# Side-chain edits in a minibinder against a helix-turn-helix protein

The starting design is a 66-residue minibinder that lays two helices against its target, a DNA-binding helix-turn-helix protein from Bacillota.

Target sequence: MDVLERLRKLLQERGWSEYRLAQVSGLNESTISNIYRRNTLPTIPTLEAICKAFGITLSQFFAESDMVEMTPDVKELLDTWVSLTPEQKRIVLQVAKSYHQDI

Starting binder sequence: SPEEDNRREIRQGNRDLATAVDVAYQEWKRAGETEEAERRFYRAVEAAGDKLVELLRRVAERRRRQ

Co-folded model of the target and the binder:
Amino acid sequence: MDVLERLRKLLQERGWSEYRLAQVSGLNESTISNIYRRNTLPTIPTLEAICKAFGITLSQFFAESDMVEMTPDVKELLDTWVSLTPEQKRIVLQVAKSYHQDI
Amino acid sequence: SPEEDNRREIRQGNRDLATAVDVAYQEWKRAGETEEAERRFYRAVEAAGDKLVELLRRVAERRRRQ
């Protein structure tokens, strides 16, 4: 379990800087930057403040939250994907990226 | 169906992790929020997370065979 990697992913998902997190959480900017610099686990109160700022619970911070709900169309995509050759997979990804980049 | 059973199992595994985190948090509070209690919190959460990872690995293997 990598607390730093989880924190980095959450910042990316929200589009927040470390400074934005400090403002929302009420933590000092140095407290947040020291988590990365020292490569040590944050105190539980610090982690709790961070989770509150993101609007999640402590359990959500540690859980793999990326369990995709398997709708019929997601299932069909995954079933098709596993049957594709490496070249076909590459083509599908190129098409998918073109739609994503047009956001 | 097998996929509905998979999803149900994953939901239960997530609830088990949430419970373990809540229990570990309450034990940290009852122990006086000490540095030693904090180390116990992180160890308990890591152990619970490992159980969830093993569950996800088992489900992924079953999906690959389906």
């Amino acid at each position: 379990m990598d607390v730093l990697e989880r924190l980095r992913k959450l910042l990316q998902e929200r589009g927040w800087s470390e400074y934005r997190l400090a403002q929302v959480s009420g933590l000092n900017e140095s407290t947040i930057s020291n988590i990365y610099r020292r490569n040590t686990l944050p105190t539980i109160p610090t982690l709790e403040a961070i989770c509150k700022a993101f609007g999640i619970t402590l359990s959500q911070f540690f859980a793999e939250s990326d369990m995709v709900e398997m709708t019929p169309d997601v299932k069909e995509l995954l079933d098709t994907w596993v049957s594709l050759t490496p070249e076909q997979k590459r083509i599908v990804l190129q098409v998918a990226k073109s739609y994503h980049q047009d956001i | 169906s097998p996929e509905e059973d998979n999803r149900r199992e994953i939901r239960q595994g997530n609830r088990d992790l949430a419970t373990a985190v809540d229990v570990a948090y309450q034990e940290w509070k009852r122990a006086g929020e000490t540095e030693e209690a904090e180390r116990r919190f992180y160890r308990a959460v890591e152990a619970a997370g490992d159980k969830l990872v093993e569950l996800l690995r088992r489900v992924a293997e079953r999906r690959r065979r389906q």

On binder helix 1, Asn14 touches target Met67, Leu17 meets target Ala63, and Val21 rests on target Leu58 and Ser59. Tyr25 lies against target Ile44, Glu48 and Leu58, with a hydrogen bond to the glutamate, while Trp28 covers target Ile44 and Pro45.

On binder helix 2, Glu38 contacts target Thr43 and Ile44 and hydrogen-bonds to the latter's backbone. Phe41, Tyr42 and Val45 gather around target Phe62. Phe41 also touches target Ile44, and Tyr42 meets target Leu41 and hydrogen-bonds to the backbone of target Pro42.

All structures and binding effects here are computed, not measured, and may be mistaken. Each mutant is built on and compared with the baseline, the best design up to that point.

## Val21 to Leu and Tyr42 to Trp

With Val21 to Leu and Tyr42 to Trp, the predicted affinity for the target falls sharply. The mutant cannot be placed reliably, so its contacts are unknown. Both edits enlarge interface side chains, and tryptophan lacks tyrosine's hydroxyl, the likely partner of the target Pro42 backbone. Crowding or a lost hydrogen bond could be responsible. The starting design remains the baseline.

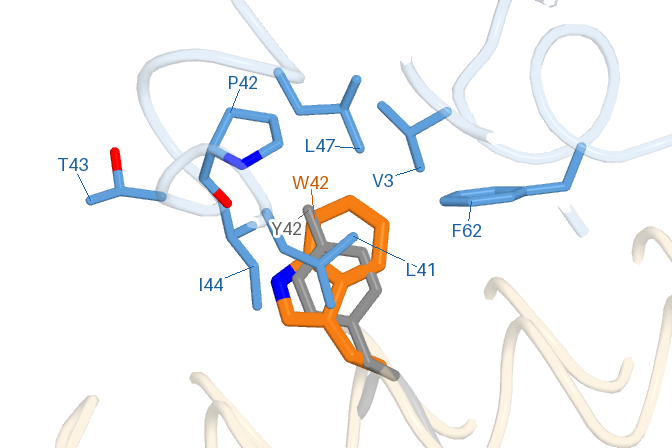
Tyr42 to Trp is overlaid on the baseline pose near target Leu41, Pro42 and Phe62, with the old side chain gray, the new one orange and target residues blue. Here and below, any dashes link polar atoms that lie close in one sampled model; some don't hold up in repeat predictions, and the text doesn't count them.

## Phe41 to Gly and Val53 to Ala

In the mutant with Phe41 to Gly and Val53 to Ala, predicted recognition of the target is far poorer, and neither edit is kept. No dependable pose emerges. Val53 has no stable target contact to lose, so suspicion falls on Gly41, which removes the ring lying against target Ile44 and Phe62 and may also loosen helix 2.

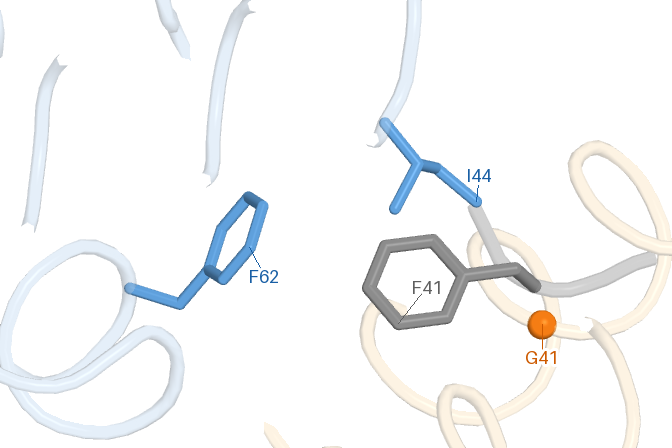
Phe41 to Gly is overlaid on the baseline pose beside target Ile44 and Phe62.

## Arg7 to Glu and Glu46 to Ile

With Arg7 to Glu and Glu46 to Ile, modelled binding goes up. Position 7, on helix 1, has no lasting target contact before or after. On helix 2, Ile46 reaches target Met1, Val3 and Phe62, a nonpolar patch that the glutamate does not engage. The binder also shifts: Asp50 gains a hydrogen bond to the backbone of target Met1, and Asn14 leaves target Met67. The new hydrophobic packing is a plausible cause, although neither edit is tested alone. Both enter the baseline.

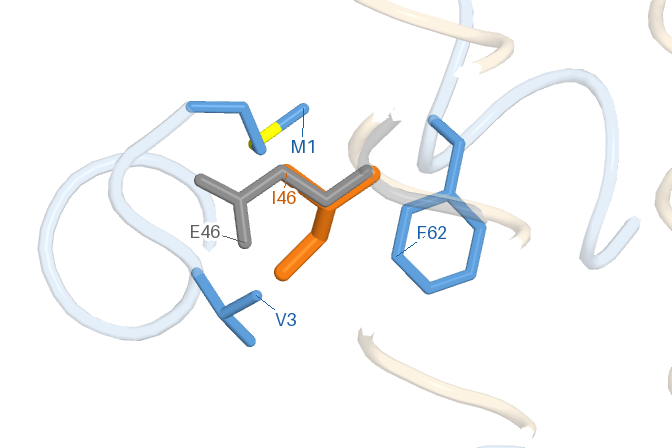
Glu46 to Ile is shown with target Met1, Val3 and Phe62, with the previous binder superimposed on the new pose.

## Val21 to Leu and Phe41 to Tyr

Taken together, Val21 to Leu and Phe41 to Tyr appear to strongly disfavor predicted binding. Without a trustworthy pose, the cause is uncertain. Leucine may crowd target Leu58 and Ser59, or the added hydroxyl may be costly to bury beside target Ile44 and Phe62. The baseline stands.

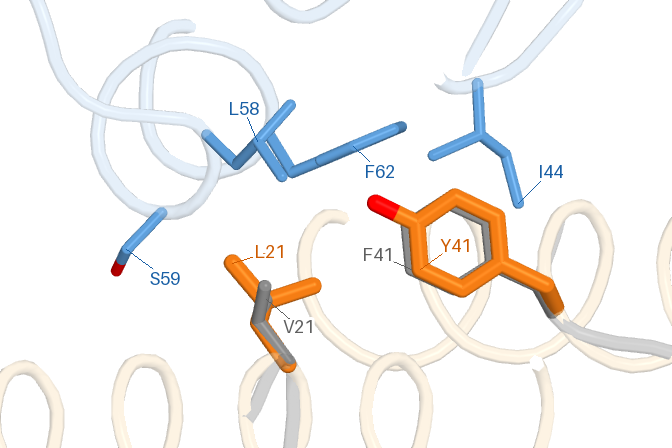
Val21 to Leu and Phe41 to Tyr are overlaid on the baseline pose near target Ile44, Leu58, Ser59 and Phe62.

## Val53 to Arg

The Val53 to Arg mutant is predicted to bind the target far better. Where valine makes no steady contact, the long, positively charged arginine extends from helix 2 to lie against target Glu64 and form a salt bridge with it. In this model it also hydrogen-bonds to the backbone of target Phe62. These gains appear to outweigh Ile46 losing touch with target Val3, and Arg53 is carried forward.

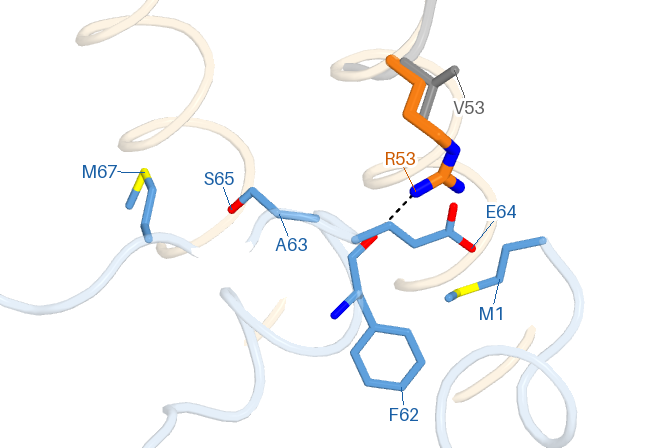
Val53 to Arg is shown with target residues including Phe62, Ala63 and Glu64.

## Val45 to Ala and Leu52 to Phe

With Val45 to Ala and Leu52 to Phe, the computed affinity rises. Both helix 2 positions keep their partners, target Phe62 for position 45 and target Ala63 for position 52, so the contacts alone do not explain the gain. Alanine may give the target's ring more room, or Phe52 may offer a broader packing surface. Both edits join the baseline.

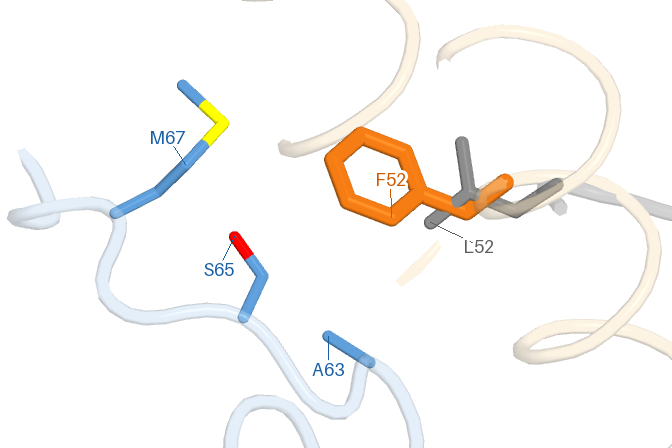
Leu52 to Phe is shown beside target Ala63, Ser65 and Met67.

## Phe41 to Met and Ala45 to Ile

In the mutant with Phe41 to Met and Ala45 to Ile, modelled recognition is much poorer. Met41 holds on to target Ile44 but loses target Phe62, which Ile45 still touches, and binder Tyr42 gains contact with target Ile44. Removing an aromatic partner and adding a branched neighbor may spoil the fit around the target's ring. Both edits are dropped.

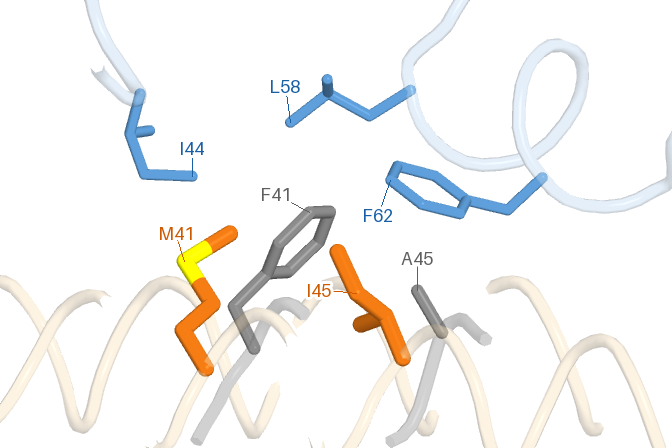
Phe41 to Met and Ala45 to Ile appear with target Ile44, Leu58 and Phe62.

## Ala45 to Lys and Arg53 to Tyr

With Ala45 to Lys and Arg53 to Tyr, predicted binding goes down steeply, and the baseline is unchanged. Tyr53 loses the salt bridge to target Glu64 and finds no stable replacement, while Lys45 sets a long, charged side chain against target Phe62. The binder moves: Val21 trades target Leu58 for Phe62, Tyr42 leaves target Phe62, and Ile46 leaves target Met1. New contacts from Asn14 to target Ala63 and from Phe41 to target Leu58 apparently do not compensate.

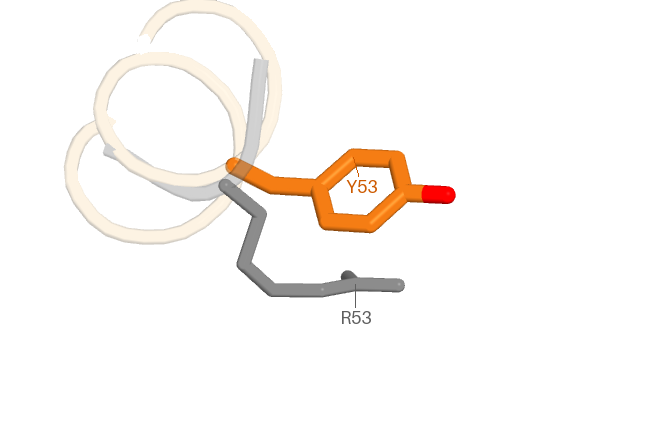
Arg53 to Tyr is shown with the baseline binder superimposed on the new pose and no target residue near enough to draw.

## Phe52 to Tyr

Taken on its own, Phe52 to Tyr appears to be about neutral for predicted binding. Either ring rests on target Ala63, which suggests that the extra hydroxyl is accommodated but adds little. The baseline keeps Phe52.

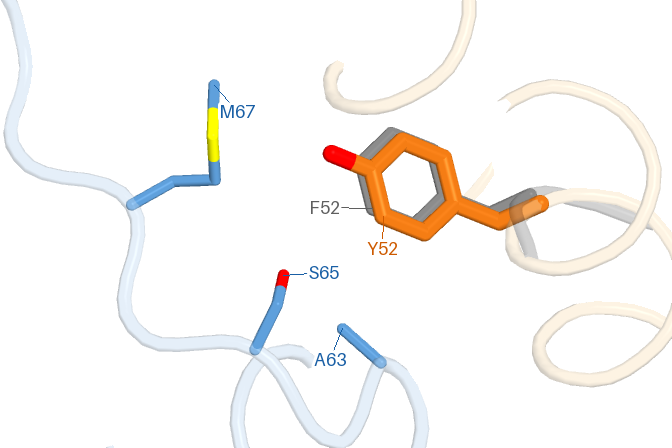
Phe52 to Tyr is shown near target Ala63, Ser65 and Met67.

## Leu17 to Tyr and Arg53 to Pro

The mutant with Leu17 to Tyr and Arg53 to Pro is expected to bind far worse. Tyr17 retains leucine's contacts with target Ser59 and Ala63, hydrogen-bonds to their backbones and reaches target Phe62. Pro53, however, gives up the salt bridge to target Glu64 and only grazes target Ala63, which binder Phe52 no longer touches. Proline also tends to distort helices, so damage to helix 2 could mask any benefit from Tyr17. Neither edit is retained.

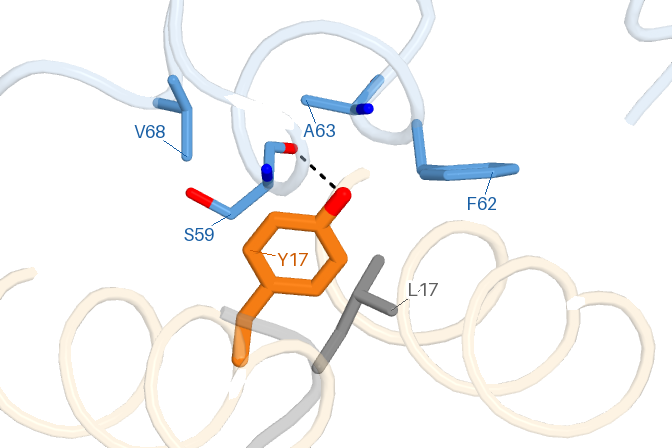
Leu17 to Tyr is shown with target Ser59, Phe62, Ala63 and Val68.

## Ala45 to Met and Asp50 to Phe

With Ala45 to Met and Asp50 to Phe, the modelled affinity falls by a wide margin. Met45 still meets target Phe62, but Phe50 loses aspartate's hydrogen bond to target Met1 and has no steady partner. Binder Tyr25 leaves target Leu58 and binder Tyr42 picks up target Ile44, hinting that bulk at position 45 disturbs the surrounding packing. The pair is set aside.

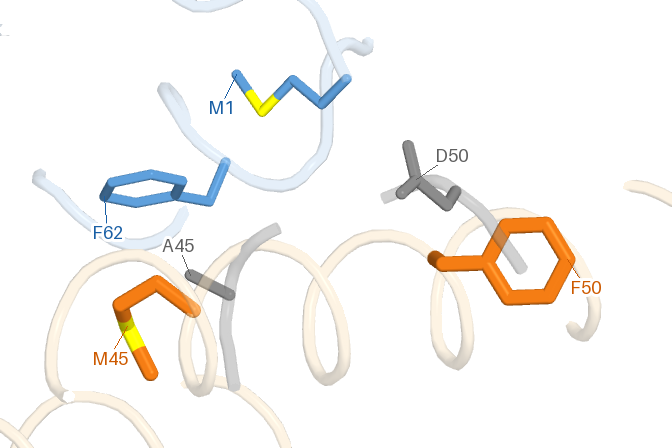
Ala45 to Met and Asp50 to Phe appear with target Met1 and Phe62.

## Trp28 to Thr and Tyr42 to Met

In the mutant with Trp28 to Thr and Tyr42 to Met, computed recognition is far poorer. The small Thr28 touches target Ile44 but no longer covers target Pro45. Met42 preserves much of tyrosine's packing, yet loses target Val3 and the hydrogen bond to target Pro42. Binder Glu38 also loses its bond to the target Ile44 backbone. A looser hold on this stretch of the target probably explains the decline, and the baseline stays.

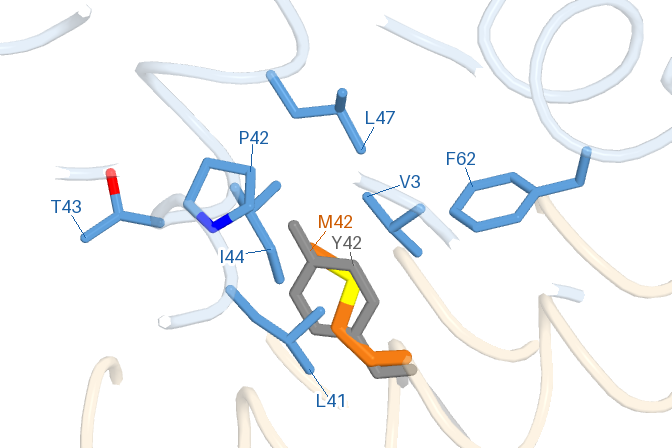
Tyr42 to Met is shown among target residues including Val3, Leu41, Pro42, Leu47 and Phe62.

## Asp50 to Met

With Asp50 to Met, predicted binding stays roughly where it is. The hydrogen bond to the backbone of target Met1 disappears, and methionine makes no lasting contact in its place. That bond therefore seems to contribute little, perhaps because chain ends tend to be mobile and exposed to water. Asp50 remains in the baseline.

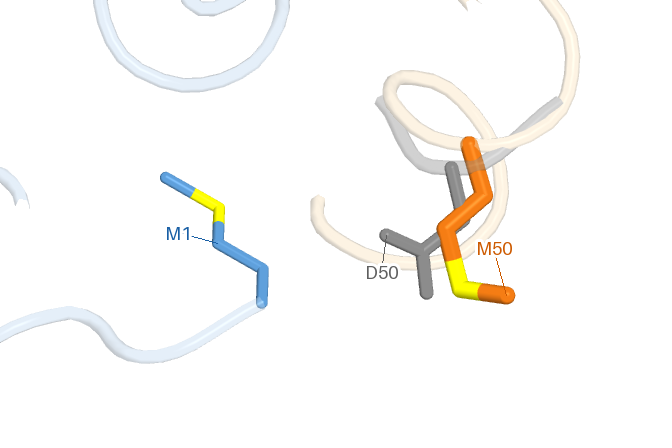
Asp50 to Met is shown near target Met1.

## Val21 to Ile and Arg53 to Ile

As a pair, Val21 to Ile and Arg53 to Ile appear to heavily disfavor modelled binding. Ile21 keeps target Leu58 and Ser59 and adds target Phe62, while Ile53 exchanges the salt bridge with target Glu64 for contact with target Ala63. Losing the charge pair is a likely cause, given the earlier effect of Arg53 alone, though crowding at position 21 may contribute. Neither edit goes forward.

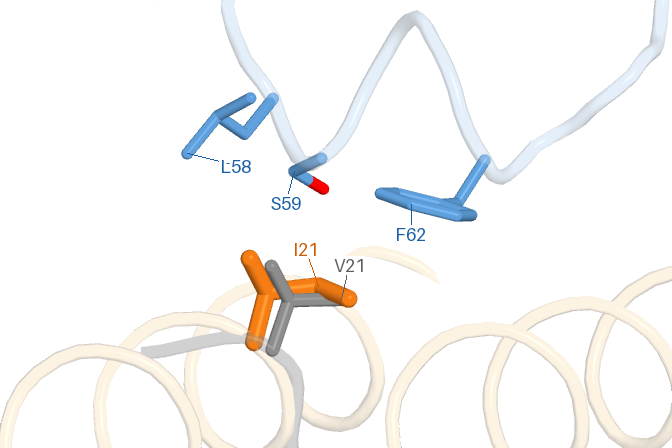
Val21 to Ile is shown against target Leu58, Ser59 and Phe62.

## Phe41 to Gln and Phe52 to Arg

The mutant with Phe41 to Gln and Phe52 to Arg is predicted to bind much worse and is not kept. Its position on the target cannot be established. Both edits replace aromatic rings with polar groups, which presumably suit the nonpolar side chains of target Ile44, Phe62 and Ala63 less well.

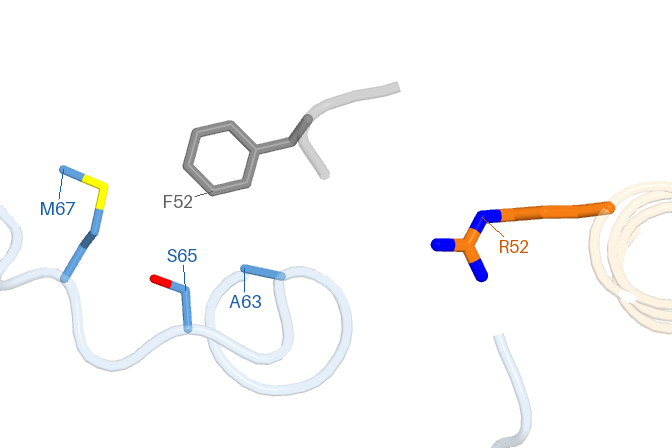
Phe52 to Arg is overlaid on the baseline pose near target Ala63, Ser65 and Met67.

## Tyr42 to Val

With Tyr42 to Val, the predicted affinity falls sharply. In the baseline, Tyr42 spans target Val3, Leu41, Leu47 and Phe62 and hydrogen-bonds to the target Pro42 backbone. Valine reaches only target Leu41, and binder Asp50 also loses its bond to target Met1. This single edit isolates the importance of Tyr42, probably reflecting both the reach of its ring and its polar tip. Tyrosine stays.

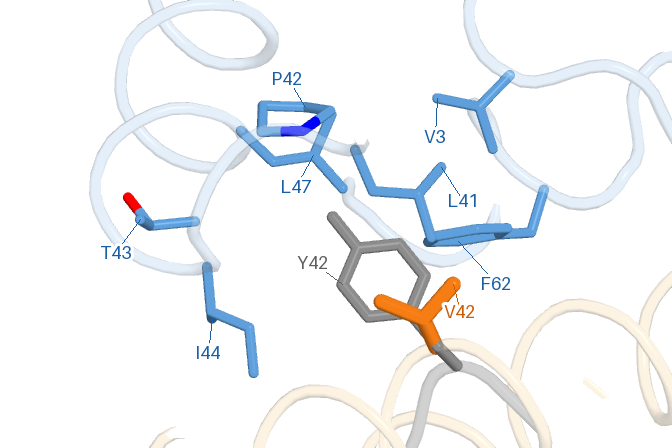
Tyr42 to Val is shown with target residues including Val3, Leu41, Pro42, Leu47 and Phe62.

## Trp28 to Leu and Ile46 to Asn

In the mutant with Trp28 to Leu and Ile46 to Asn, modelled recognition is poorer. Leu28 keeps target Ile44 but loses target Pro45, and the polar Asn46 keeps target Phe62 but loses target Met1. Elsewhere, binder Glu33 and Tyr42 gain target Pro45 and Ile44 respectively, while Tyr25 parts from target Leu58 and Asp50 loses its bond to target Met1. Reduced hydrophobic coverage at either edited site could account for the result. The baseline holds.

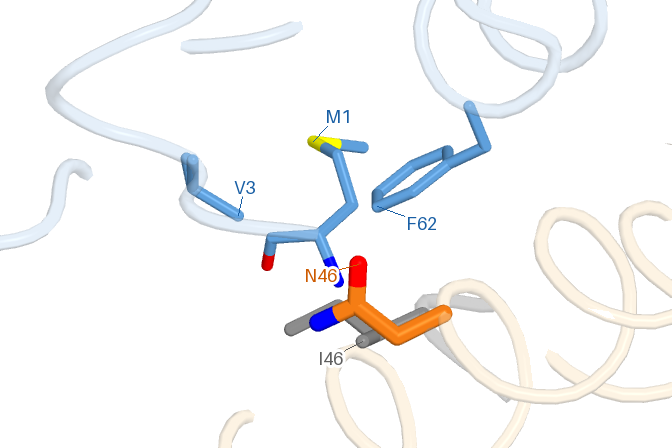
Ile46 to Asn is shown beside target Met1, Val3 and Phe62.

## Val21 to Phe and Glu38 to Met

With Val21 to Phe and Glu38 to Met, computed binding goes down greatly. Phe21 adds target Phe62 to valine's contacts, but binder Leu17 loses target Ala63 and Tyr25 loses target Ile44, as though the ring props helix 1 away. Met38 still touches target Ile44, without glutamate's backbone hydrogen bond or its contact with target Thr43. Either change could be costly, and both are discarded.

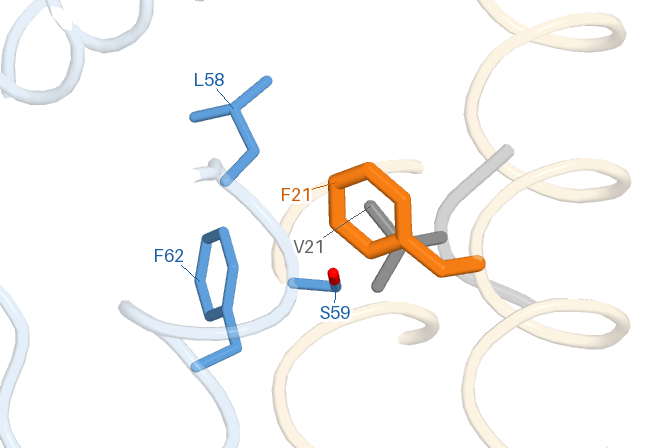
Val21 to Phe is shown with target Leu58, Ser59 and Phe62.

## Ala45 to Leu and Asp50 to His

Taken together, Ala45 to Leu and Asp50 to His appear to strongly disfavor predicted binding, and neither is adopted. Leu45 stays on target Phe62, while His50 lacks the bond to target Met1. Once more, binder Tyr25 loses target Leu58 and Tyr42 gains target Ile44. Because Asp50 to Met sheds the same bond at little cost, excess bulk at position 45 is the likelier explanation.

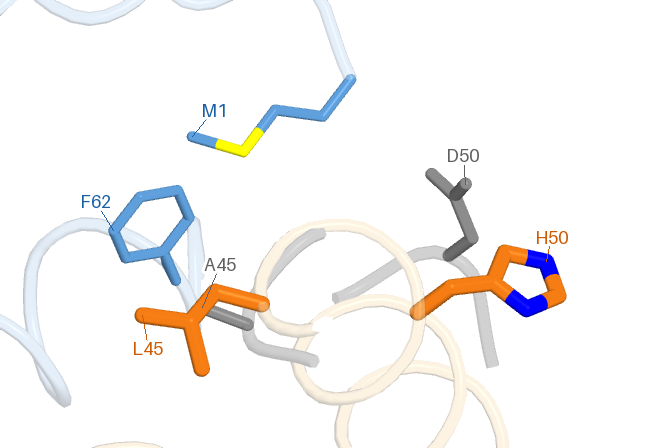
Ala45 to Leu and Asp50 to His appear with target Met1 and Phe62.

## The final design and what the target favors

The best design overall carries Arg7 to Glu, Val45 to Ala, Glu46 to Ile, Leu52 to Phe and Val53 to Arg. It is predicted to bind far better than the starting design, and its interface is modelled with confidence.

Final binder sequence: SPEEDNEREIRQGNRDLATAVDVAYQEWKRAGETEEAERRFYRAAIAAGDKFRELLRRVAERRRRQ

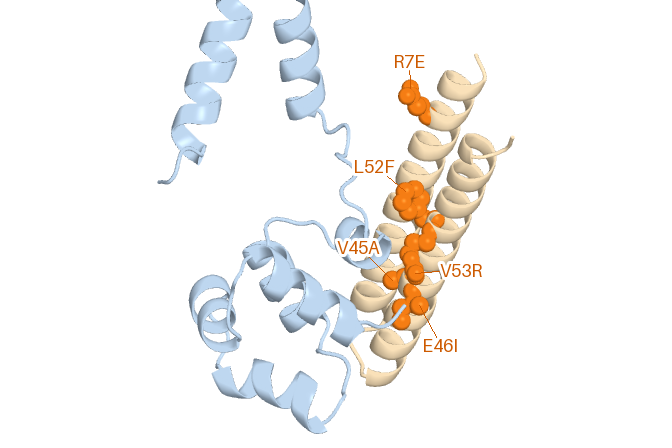
The final complex is shown with the target pale blue, the binder pale orange and the side chains that differ from the start as orange spheres.

The predictions favor a closely fitted hydrophobic surface around target Phe62, built from binder Phe41, Tyr42, a small Ala45 and a nonpolar Ile46. They also favor Arg53, whose positive charge meets target Glu64. Tyr42 and Arg53 have the clearest support, since single edits isolate their effects.

On helix 1, the favored design keeps Leu17 and a compact Val21 near target Ser59, with the aromatic Tyr25 and Trp28 over target Ile44, whose backbone bonds to binder Glu38. These preferences are less certain, because they rest on paired edits or, for Tyr25, on contacts alone. There is some latitude at binder position 52, which accepts phenylalanine or tyrosine, and at position 50, which accepts aspartate or methionine.

The predictions argue against shrinking Tyr42 or giving up the Arg53 salt bridge. On the evidence of paired edits, they also disfavor replacing Phe41, trimming Trp28, and adding bulk at positions 21 and 45, even when the larger side chain still touches the target.